# Mutating a nanobody against archaeal ribosomal protein eL31

The starting design is a 113-residue nanobody that sits on the strands and adjoining loops of eL31, a protein of the archaeal large ribosomal subunit. All structures and binding effects here are calculated and await experimental testing.

Target: MATKEEKEFKEIVYTIPLRDLLRTPRTSRAPKAIKLIRAYVARHRKTDPANIWIDKEVNEFIWSRGIEHPPNKVILKVSWYEGEDLVGIYLPDE

Starting design: EVQLVESGGGVVQPGGSLRLSCVASRITSSTTIMAWYRQTPGNQRDWLATIWGSDIIFYADSVKGRFTVSRDNAKNTVYLQMNSLRPEDTALYYCRDIRRRYWGQGTLVTVSS

Folding the sequences together gives this model.
Amino acid sequence: MATKEEKEFKEIVYTIPLRDLLRTPRTSRAPKAIKLIRAYVARHRKTDPANIWIDKEVNEFIWSRGIEHPPNKVILKVSWYEGEDLVGIYLPDE
Amino acid sequence: EVQLVESGGGVVQPGGSLRLSCVASRITSSTTIMAWYRQTPGNQRDWLATIWGSDIIFYADSVKGRFTVSRDNAKNTVYLQMNSLRPEDTALYYCRDIRRRYWGQGTLVTVSS
């Protein structure tokens, strides 16, 4: 049982579909993927997209395939402290 | 393998200050969520502070205003600056990689009047 002072750290895994990017112009696909991830997580966590912190390794993963070829889905770990609006997005670790 | 090594503990008089360091060895990711805890014998570890990214910091009320967390990503090091120390701050201090759930070995701080 946590003390009243300690905030609980939570994590959940989302599989975020990105196939809609196939209808996005090729030069805009990687930036759009980031926007879709942010919007998806903000909606599911019920927080303002401005409160979404995206780990740089997530950006590097999306861009590692080039601007035109982001993956058609991505599995990401979403982390937050209970009672705080900030939400972080990370690659899943082993 | 990731290891966390705390250092900087020691004996200090009440009202004094001490700076603890937590060095993460062999970590390739610089965007970890790091936290400081402390523990007295027979008790659970008490959370003190969390640093998220480079500048998002949460503090426990018991240390807010007296303790400051900072980090130096180039050195993979997180610091805990402890000011206005009290005898009740005597404890074994731990850092933790929150996402990876690693703990260090701890560094002992003794505040003795």

Numbering is sequential along each chain, not by an antibody scheme. In the binder's CDR2, Thr50, Trp52, Ile56 and Phe58 cover a patch around target Tyr81 and Leu86. Binder Ile33 (CDR1) and Ile98 (CDR3) rest on target Phe9, while binder Arg99 forms salt bridges with target Glu11 and Asp93. Each round mutates the incumbent, the best design so far.

## Isoleucine in place of Thr31, tryptophan in place of Ile98

Here a double mutation is examined, and predicted binding is diminished by it. Thr31 only grazes target Trp53, whereas Ile98 lies against target Phe9. The variant has no reliable pose, possibly because tryptophan is too bulky there.

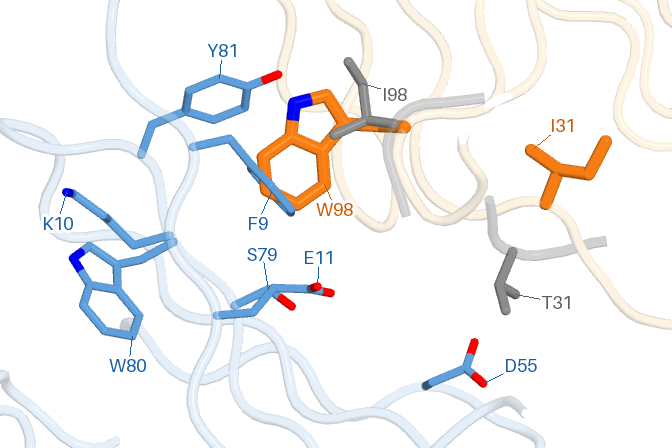
Binder Trp98 and Ile31, overlaid on the earlier pose near target Phe9 and Asp55, with old side chains gray, new ones orange and target residues blue. Only one of the repeated predictions is pictured each time, with dashes for its possible hydrogen bonds; the text counts only contacts that most of the models share.

## Methionine in place of Thr50, lysine in place of Arg99

In silico, affinity declines relative to the incumbent, and placement becomes uncertain. Methionine lacks the hydroxyl with which Thr50 can hydrogen-bond to target Tyr81. Lysine keeps arginine's charge but offers fewer hydrogen-bond donors.

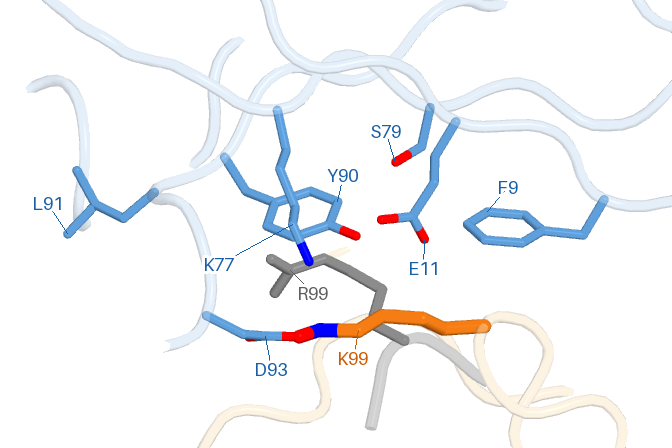
Lysine in place of binder Arg99, near target Glu11 and Asp93.

## Isoleucine in place of Thr31, phenylalanine in place of Trp52, proline in place of Ser54, serine in place of Arg101

These mutations enhance predicted affinity, and the variant becomes the incumbent. Phe52 gives up tryptophan's contact with target Trp80 and hydrogen bond to Tyr90, keeps Tyr81, Leu86 and Gly88, and adds Ser79 and Val87. Pro54 meets target Trp53, which serine did not steadily touch. Ile31 and Ser101 make no lasting contact.

Proline against an aromatic ring is a plausible gain, although no mutation is isolated. Ile31's presence here also points to Trp98 as the first round's problem.

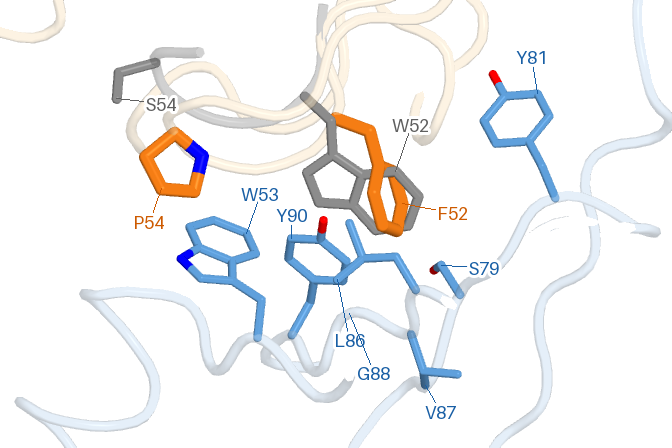
Binder Phe52 and Pro54 with target Trp53, Tyr81 and Leu86.

## Tryptophan in place of Phe52, lysine in place of Arg99

Modelled recognition of the target is about equal to that of the incumbent, which stays. Trp52 regains the hydrogen bond to target Tyr90. Lys99 still touches that tyrosine but loses both salt bridges and a hydrogen bond to the target's Leu91 backbone. Elsewhere, binder Ser29 gains a hydrogen bond to target Glu57, while binder Thr50 and Ile56 lose packing. Gains may offset losses, and lysine's tolerance here casts suspicion on Met50 earlier.

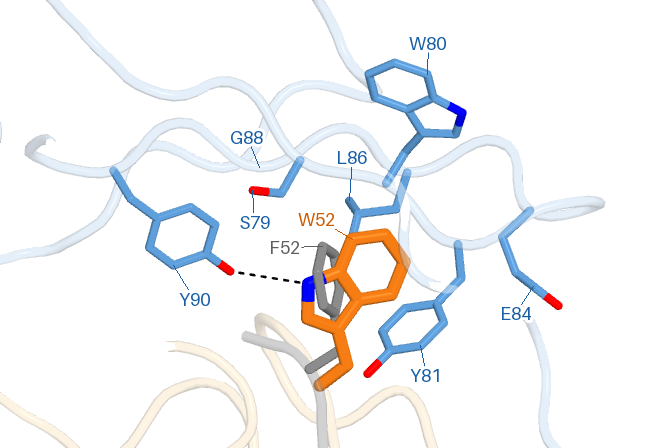
Tryptophan in place of binder Phe52, among target Trp80, Tyr81, Leu86 and Tyr90.

## Threonine in place of Ser29, arginine in place of Ser30, serine in place of Gly53, leucine in place of Ile98

Computed affinity after these mutations stands far below the incumbent's, with no dependable pose. The original serines only brush target Glu57. Gly53, beside target Trp53 and Tyr90, may have no room for a side chain, and leucine reshapes the contact with target Phe9.

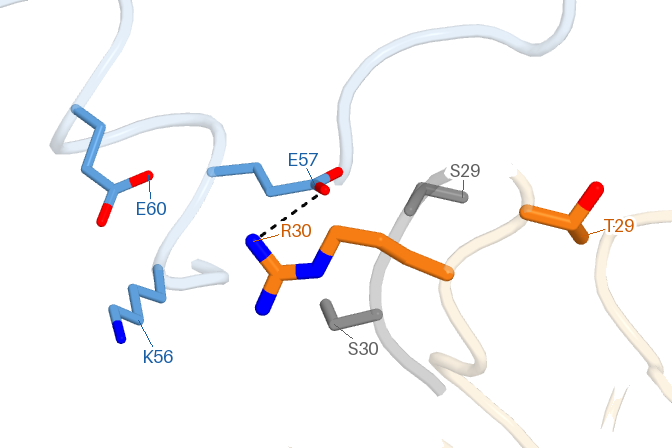
Binder Thr29 and Arg30 with target Lys56, Glu57 and Glu60.

## Arginine in place of Gly53, tyrosine in place of Arg99

This pair is examined next, and predicted binding is greatly diminished. No convincing pose emerges. Tyrosine cannot form salt bridges with target Glu11 and Asp93, and arginine may crowd the glycine site.

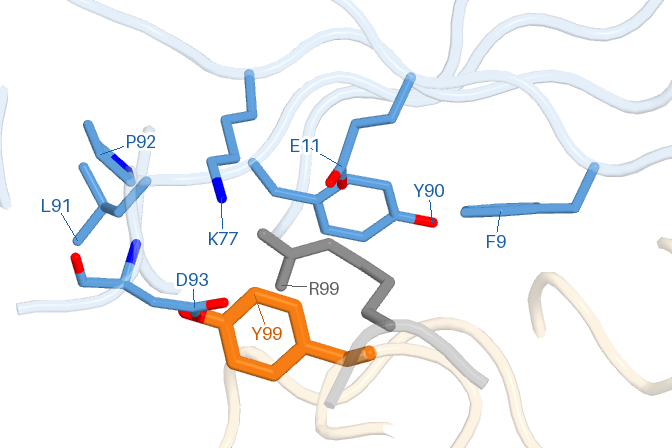
Binder Tyr99, overlaid on the earlier pose near target Glu11, Tyr90 and Asp93.

## Lysine in place of Ser30, isoleucine in place of Thr50

In silico, affinity falls sharply relative to the incumbent, and the pose is unresolved. Lysine might seem suited to nearby target Glu57, but it arrives with a larger, hydroxyl-free residue at position 50, which may fit poorly against target Tyr81.

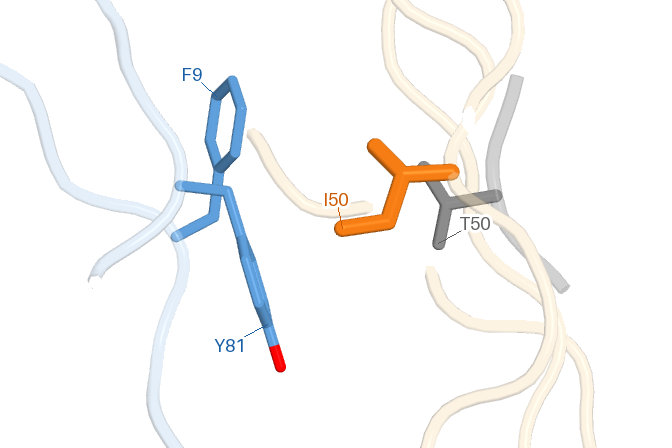
Isoleucine in place of binder Thr50, near target Phe9 and Tyr81.

## Threonine in place of Ser30, tryptophan in place of Pro54, histidine in place of Phe58, tryptophan in place of Arg99

These mutations strongly reduce predicted affinity and leave the binder without a clear position. They replace the proline on target Trp53, the phenyl ring on target Tyr81 and Glu84, and the salt-bridging charge, so the cause is ambiguous.

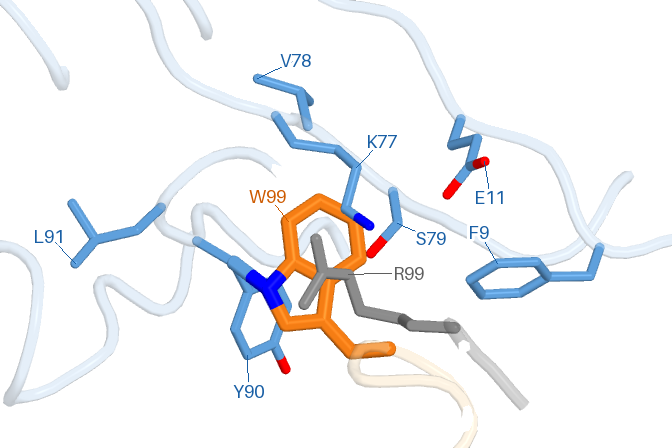
Binder Trp99 with target Phe9, Glu11 and Tyr90.

## Tyrosine in place of Phe52, lysine in place of Phe58

Modelled recognition is much poorer than in the incumbent, and no pose is trustworthy. Both phenylalanines contact target Tyr81. Tyrosine adds a hydroxyl to a largely nonpolar patch, while lysine removes a ring that pairing with target Glu84 may not replace.

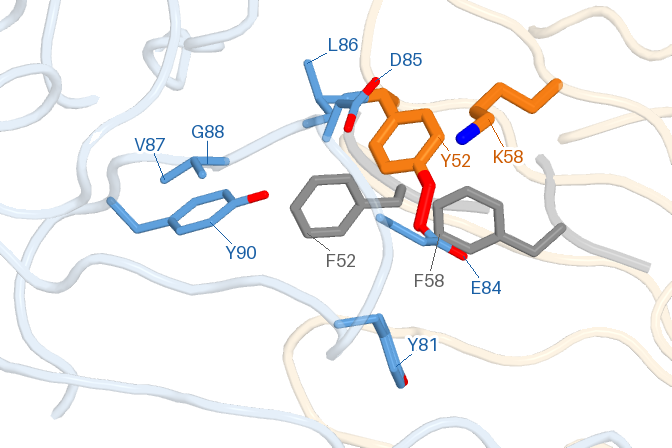
Binder Tyr52 and Lys58 with target Tyr81, Glu84 and Leu86.

## Alanine in place of Ser29, proline in place of Phe58

Predicted affinity after this pair stands below the incumbent's, with uncertain docking. Ser29 hardly reaches the target, so the likelier cause is proline, which removes the ring from target Tyr81 and may distort the binder's backbone.

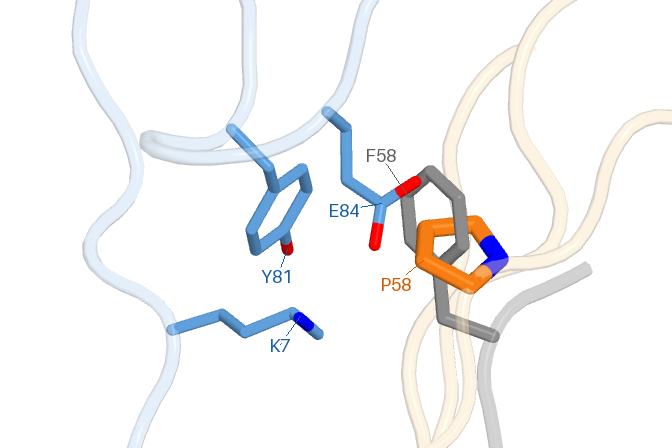
Proline in place of binder Phe58, near target Lys7, Tyr81 and Glu84.

## Tyrosine in place of Ser29, valine in place of Ser30, methionine in place of Gly53, phenylalanine in place of Pro54

Here larger side chains are examined, and computed binding is severely diminished. The variant finds no settled pose. Crowding around target Trp53, beside the original glycine and proline, is one possible reason.

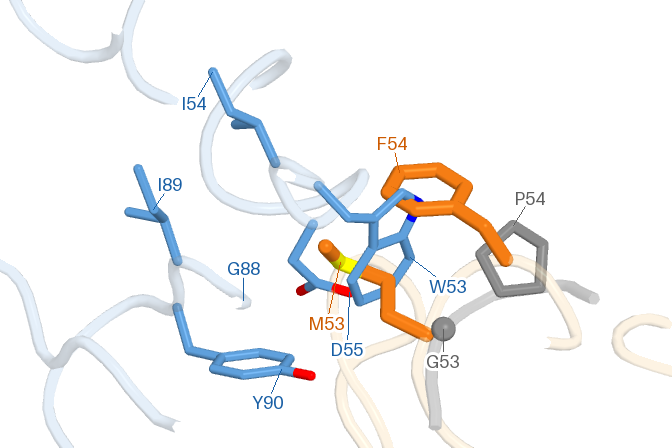
Binder Met53 and Phe54, overlaid on the earlier pose near target Trp53 and Tyr90.

## Threonine in place of Ser30, methionine in place of Arg99

In silico, affinity drops far below the incumbent's, without a credible pose. Threonine is a modest change at a marginal contact. Methionine keeps a long chain but no charge, suggesting that length alone does not satisfy target Glu11 and Asp93.

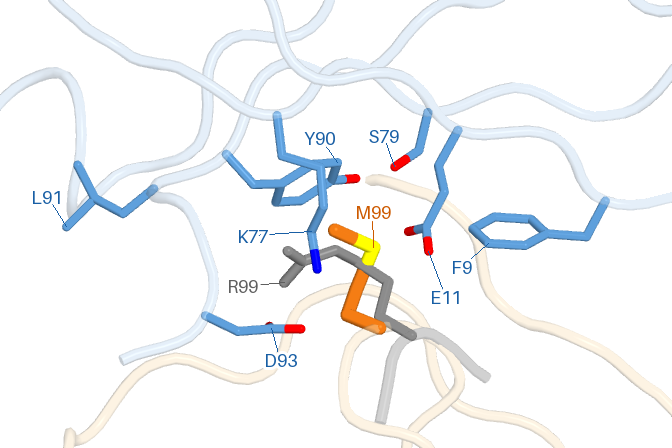
Binder Met99 with target Glu11, Tyr90 and Asp93.

## Threonine in place of Ser30, aspartate in place of Ile33, phenylalanine in place of Arg99, leucine in place of Arg100

This combination greatly reduces predicted affinity, and the binding mode is undefined. It removes two positive charges near target Asp93 and puts a carboxylate where isoleucine lay against target Phe9 and Tyr90. Either change could be costly.

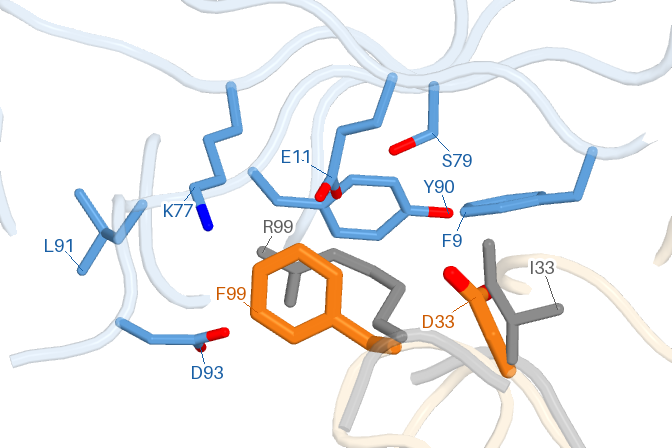
Binder Phe99 and Asp33, overlaid on the earlier pose near target Phe9, Glu11 and Tyr90.

## Aspartate in place of Ser29, serine in place of Thr32, valine in place of Ile33, threonine in place of Phe58

Modelled recognition is far poorer than in the incumbent, with no firm placement. Three side chains shrink where they touched target Phe9, Tyr81 or Tyr90, probably weakening packing. Aspartate may also repel target Glu57.

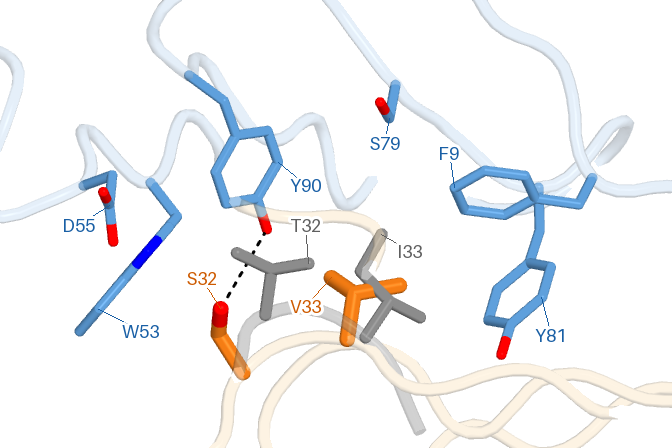
Binder Ser32 and Val33 with target Phe9, Tyr81 and Tyr90.

## Threonine in place of Ile56, valine in place of Ile98

Predicted affinity after these mutations stands above the incumbent's, and both are carried forward. Thr56 still contacts target Leu86, and Val98 still contacts target Phe9. Binder Ile33, Phe52 and Phe58 newly reach target Tyr81, Trp80 and Lys7, respectively. The smaller side chains may let their neighbors settle closer.

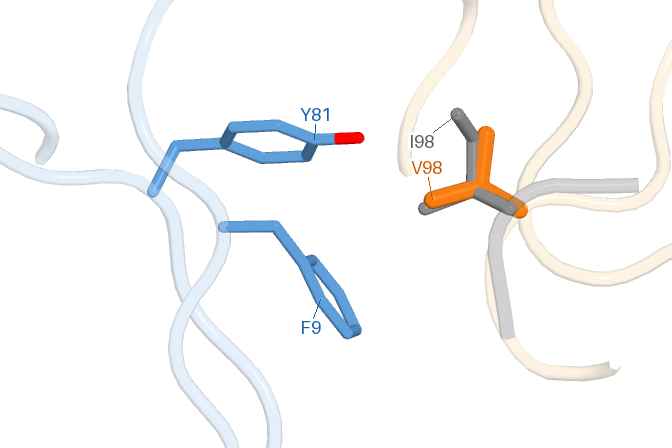
Valine in place of binder Ile98, near target Phe9 and Tyr81.

## Valine in place of Thr32, isoleucine in place of Thr50, serine in place of Pro54, serine in place of Arg100

When this set is examined, predicted binding is much diminished and the pose becomes doubtful. It alters contacts with target Tyr90, Tyr81 and Trp53 and removes a charge near target Asp93. Ile50 recurs from an earlier loss but is again not isolated.

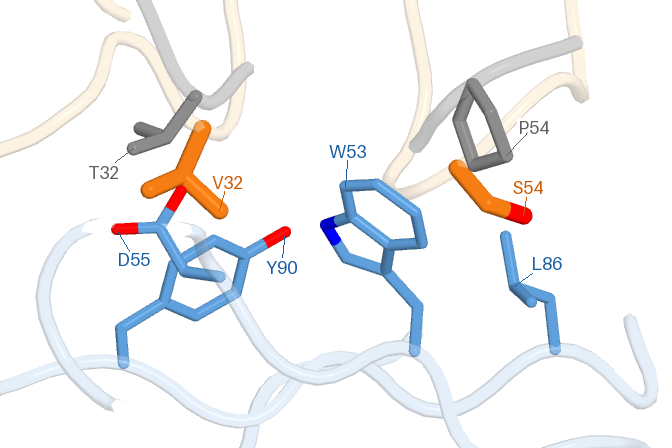
Binder Val32 and Ser54, overlaid on the earlier pose near target Trp53 and Tyr90.

## Proline in place of Thr32, threonine in place of Ile57

In silico, affinity improves over the incumbent, and both mutations are kept. Pro32 loses threonine's contact with target Tyr90, and position 57 has no steady contact before or after. The gains lie elsewhere: binder Ser29 meets target Lys56 and hydrogen-bonds to Glu60, and binder Ser30 meets target Glu57. Proline may hold CDR1 toward this helix, although Thr57 could contribute.

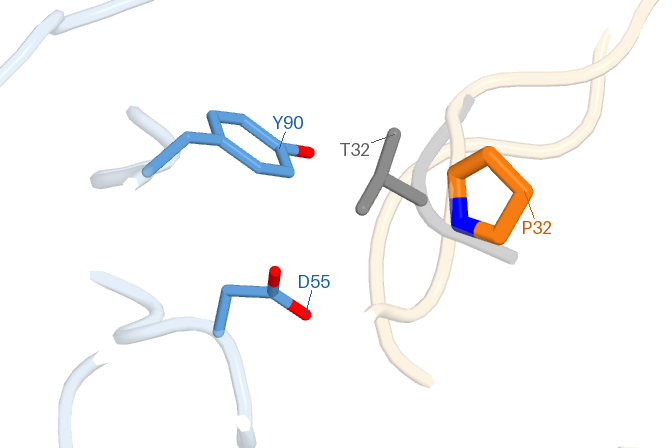
Proline in place of binder Thr32, near target Asp55 and Tyr90.

## Tyrosine in place of Ile31, tyrosine in place of Val98

These mutations sharply reduce predicted affinity. The tyrosines keep the respective contacts with target Trp53 and Phe9, but Ile31's backbone hydrogen bond to target Asp55 disappears. Binder Ser30 also loses its bond to Asp55, and Ser29 leaves target Lys56 and Glu60. The added bulk appears to displace CDR1.

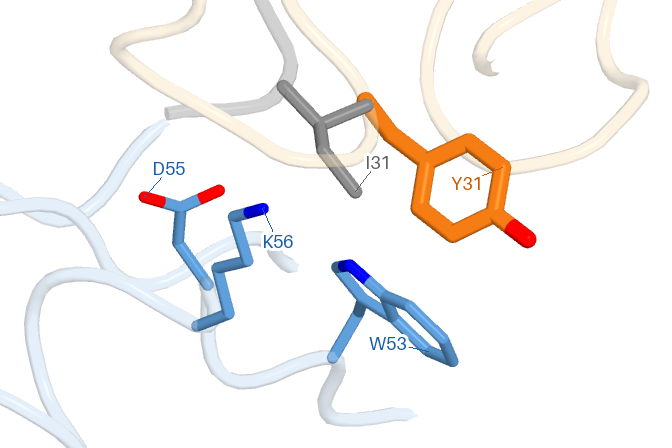
Tyrosine in place of binder Ile31, near target Trp53, Asp55 and Lys56.

## The final design and the target's preferences

The best design carries Ile31, Pro32, Phe52, Pro54, Thr56, Thr57, Val98 and Ser101. Its predicted binding is far better than at the start, with moderate confidence in the interface.

Final design: EVQLVESGGGVVQPGGSLRLSCVASRITSSIPIMAWYRQTPGNQRDWLATIFGPDTTFYADSVKGRFTVSRDNAKNTVYLQMNSLRPEDTALYYCRDVRRSYWGQGTLVTVSS

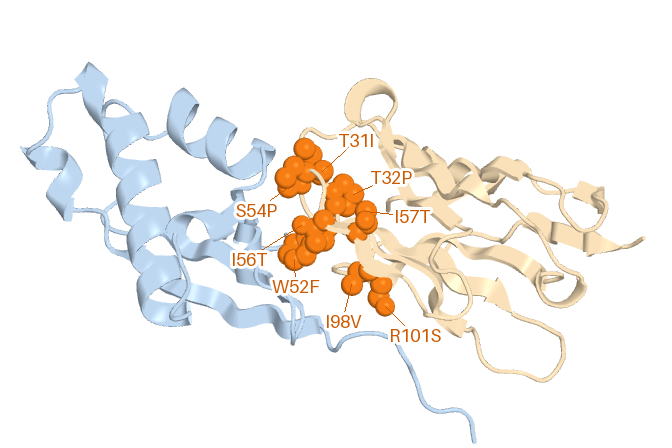
The final complex, with the target pale blue, the binder pale orange and mutated side chains as orange spheres.

Because mutations always come in groups, preferences at single positions are inferences. The predictions favor binder phenylalanine or tryptophan at 52 and phenylalanine at 58 around target Tyr81, with small threonines at 50 and 56. They favor compact branched residues, Ile33 and Val98, on target Phe9, and Ile31 and Pro54 on target Trp53, with glycine kept at binder position 53.

At the polar edges, they favor binder Arg99 and Arg100 facing target Asp93, with Arg99 also reaching Glu11. Lysine at 99 is tolerated in one setting. Binder Ser29 and Ser30, followed closely by Pro32, suit the target's Asp55 to Glu60 stretch. The changes to avoid are those seen only in poorer predictions: an uncharged residue at 99, any side chain at 53, larger residues at 50, replacement of Phe58, and aromatic bulk at 31, 54 or 98.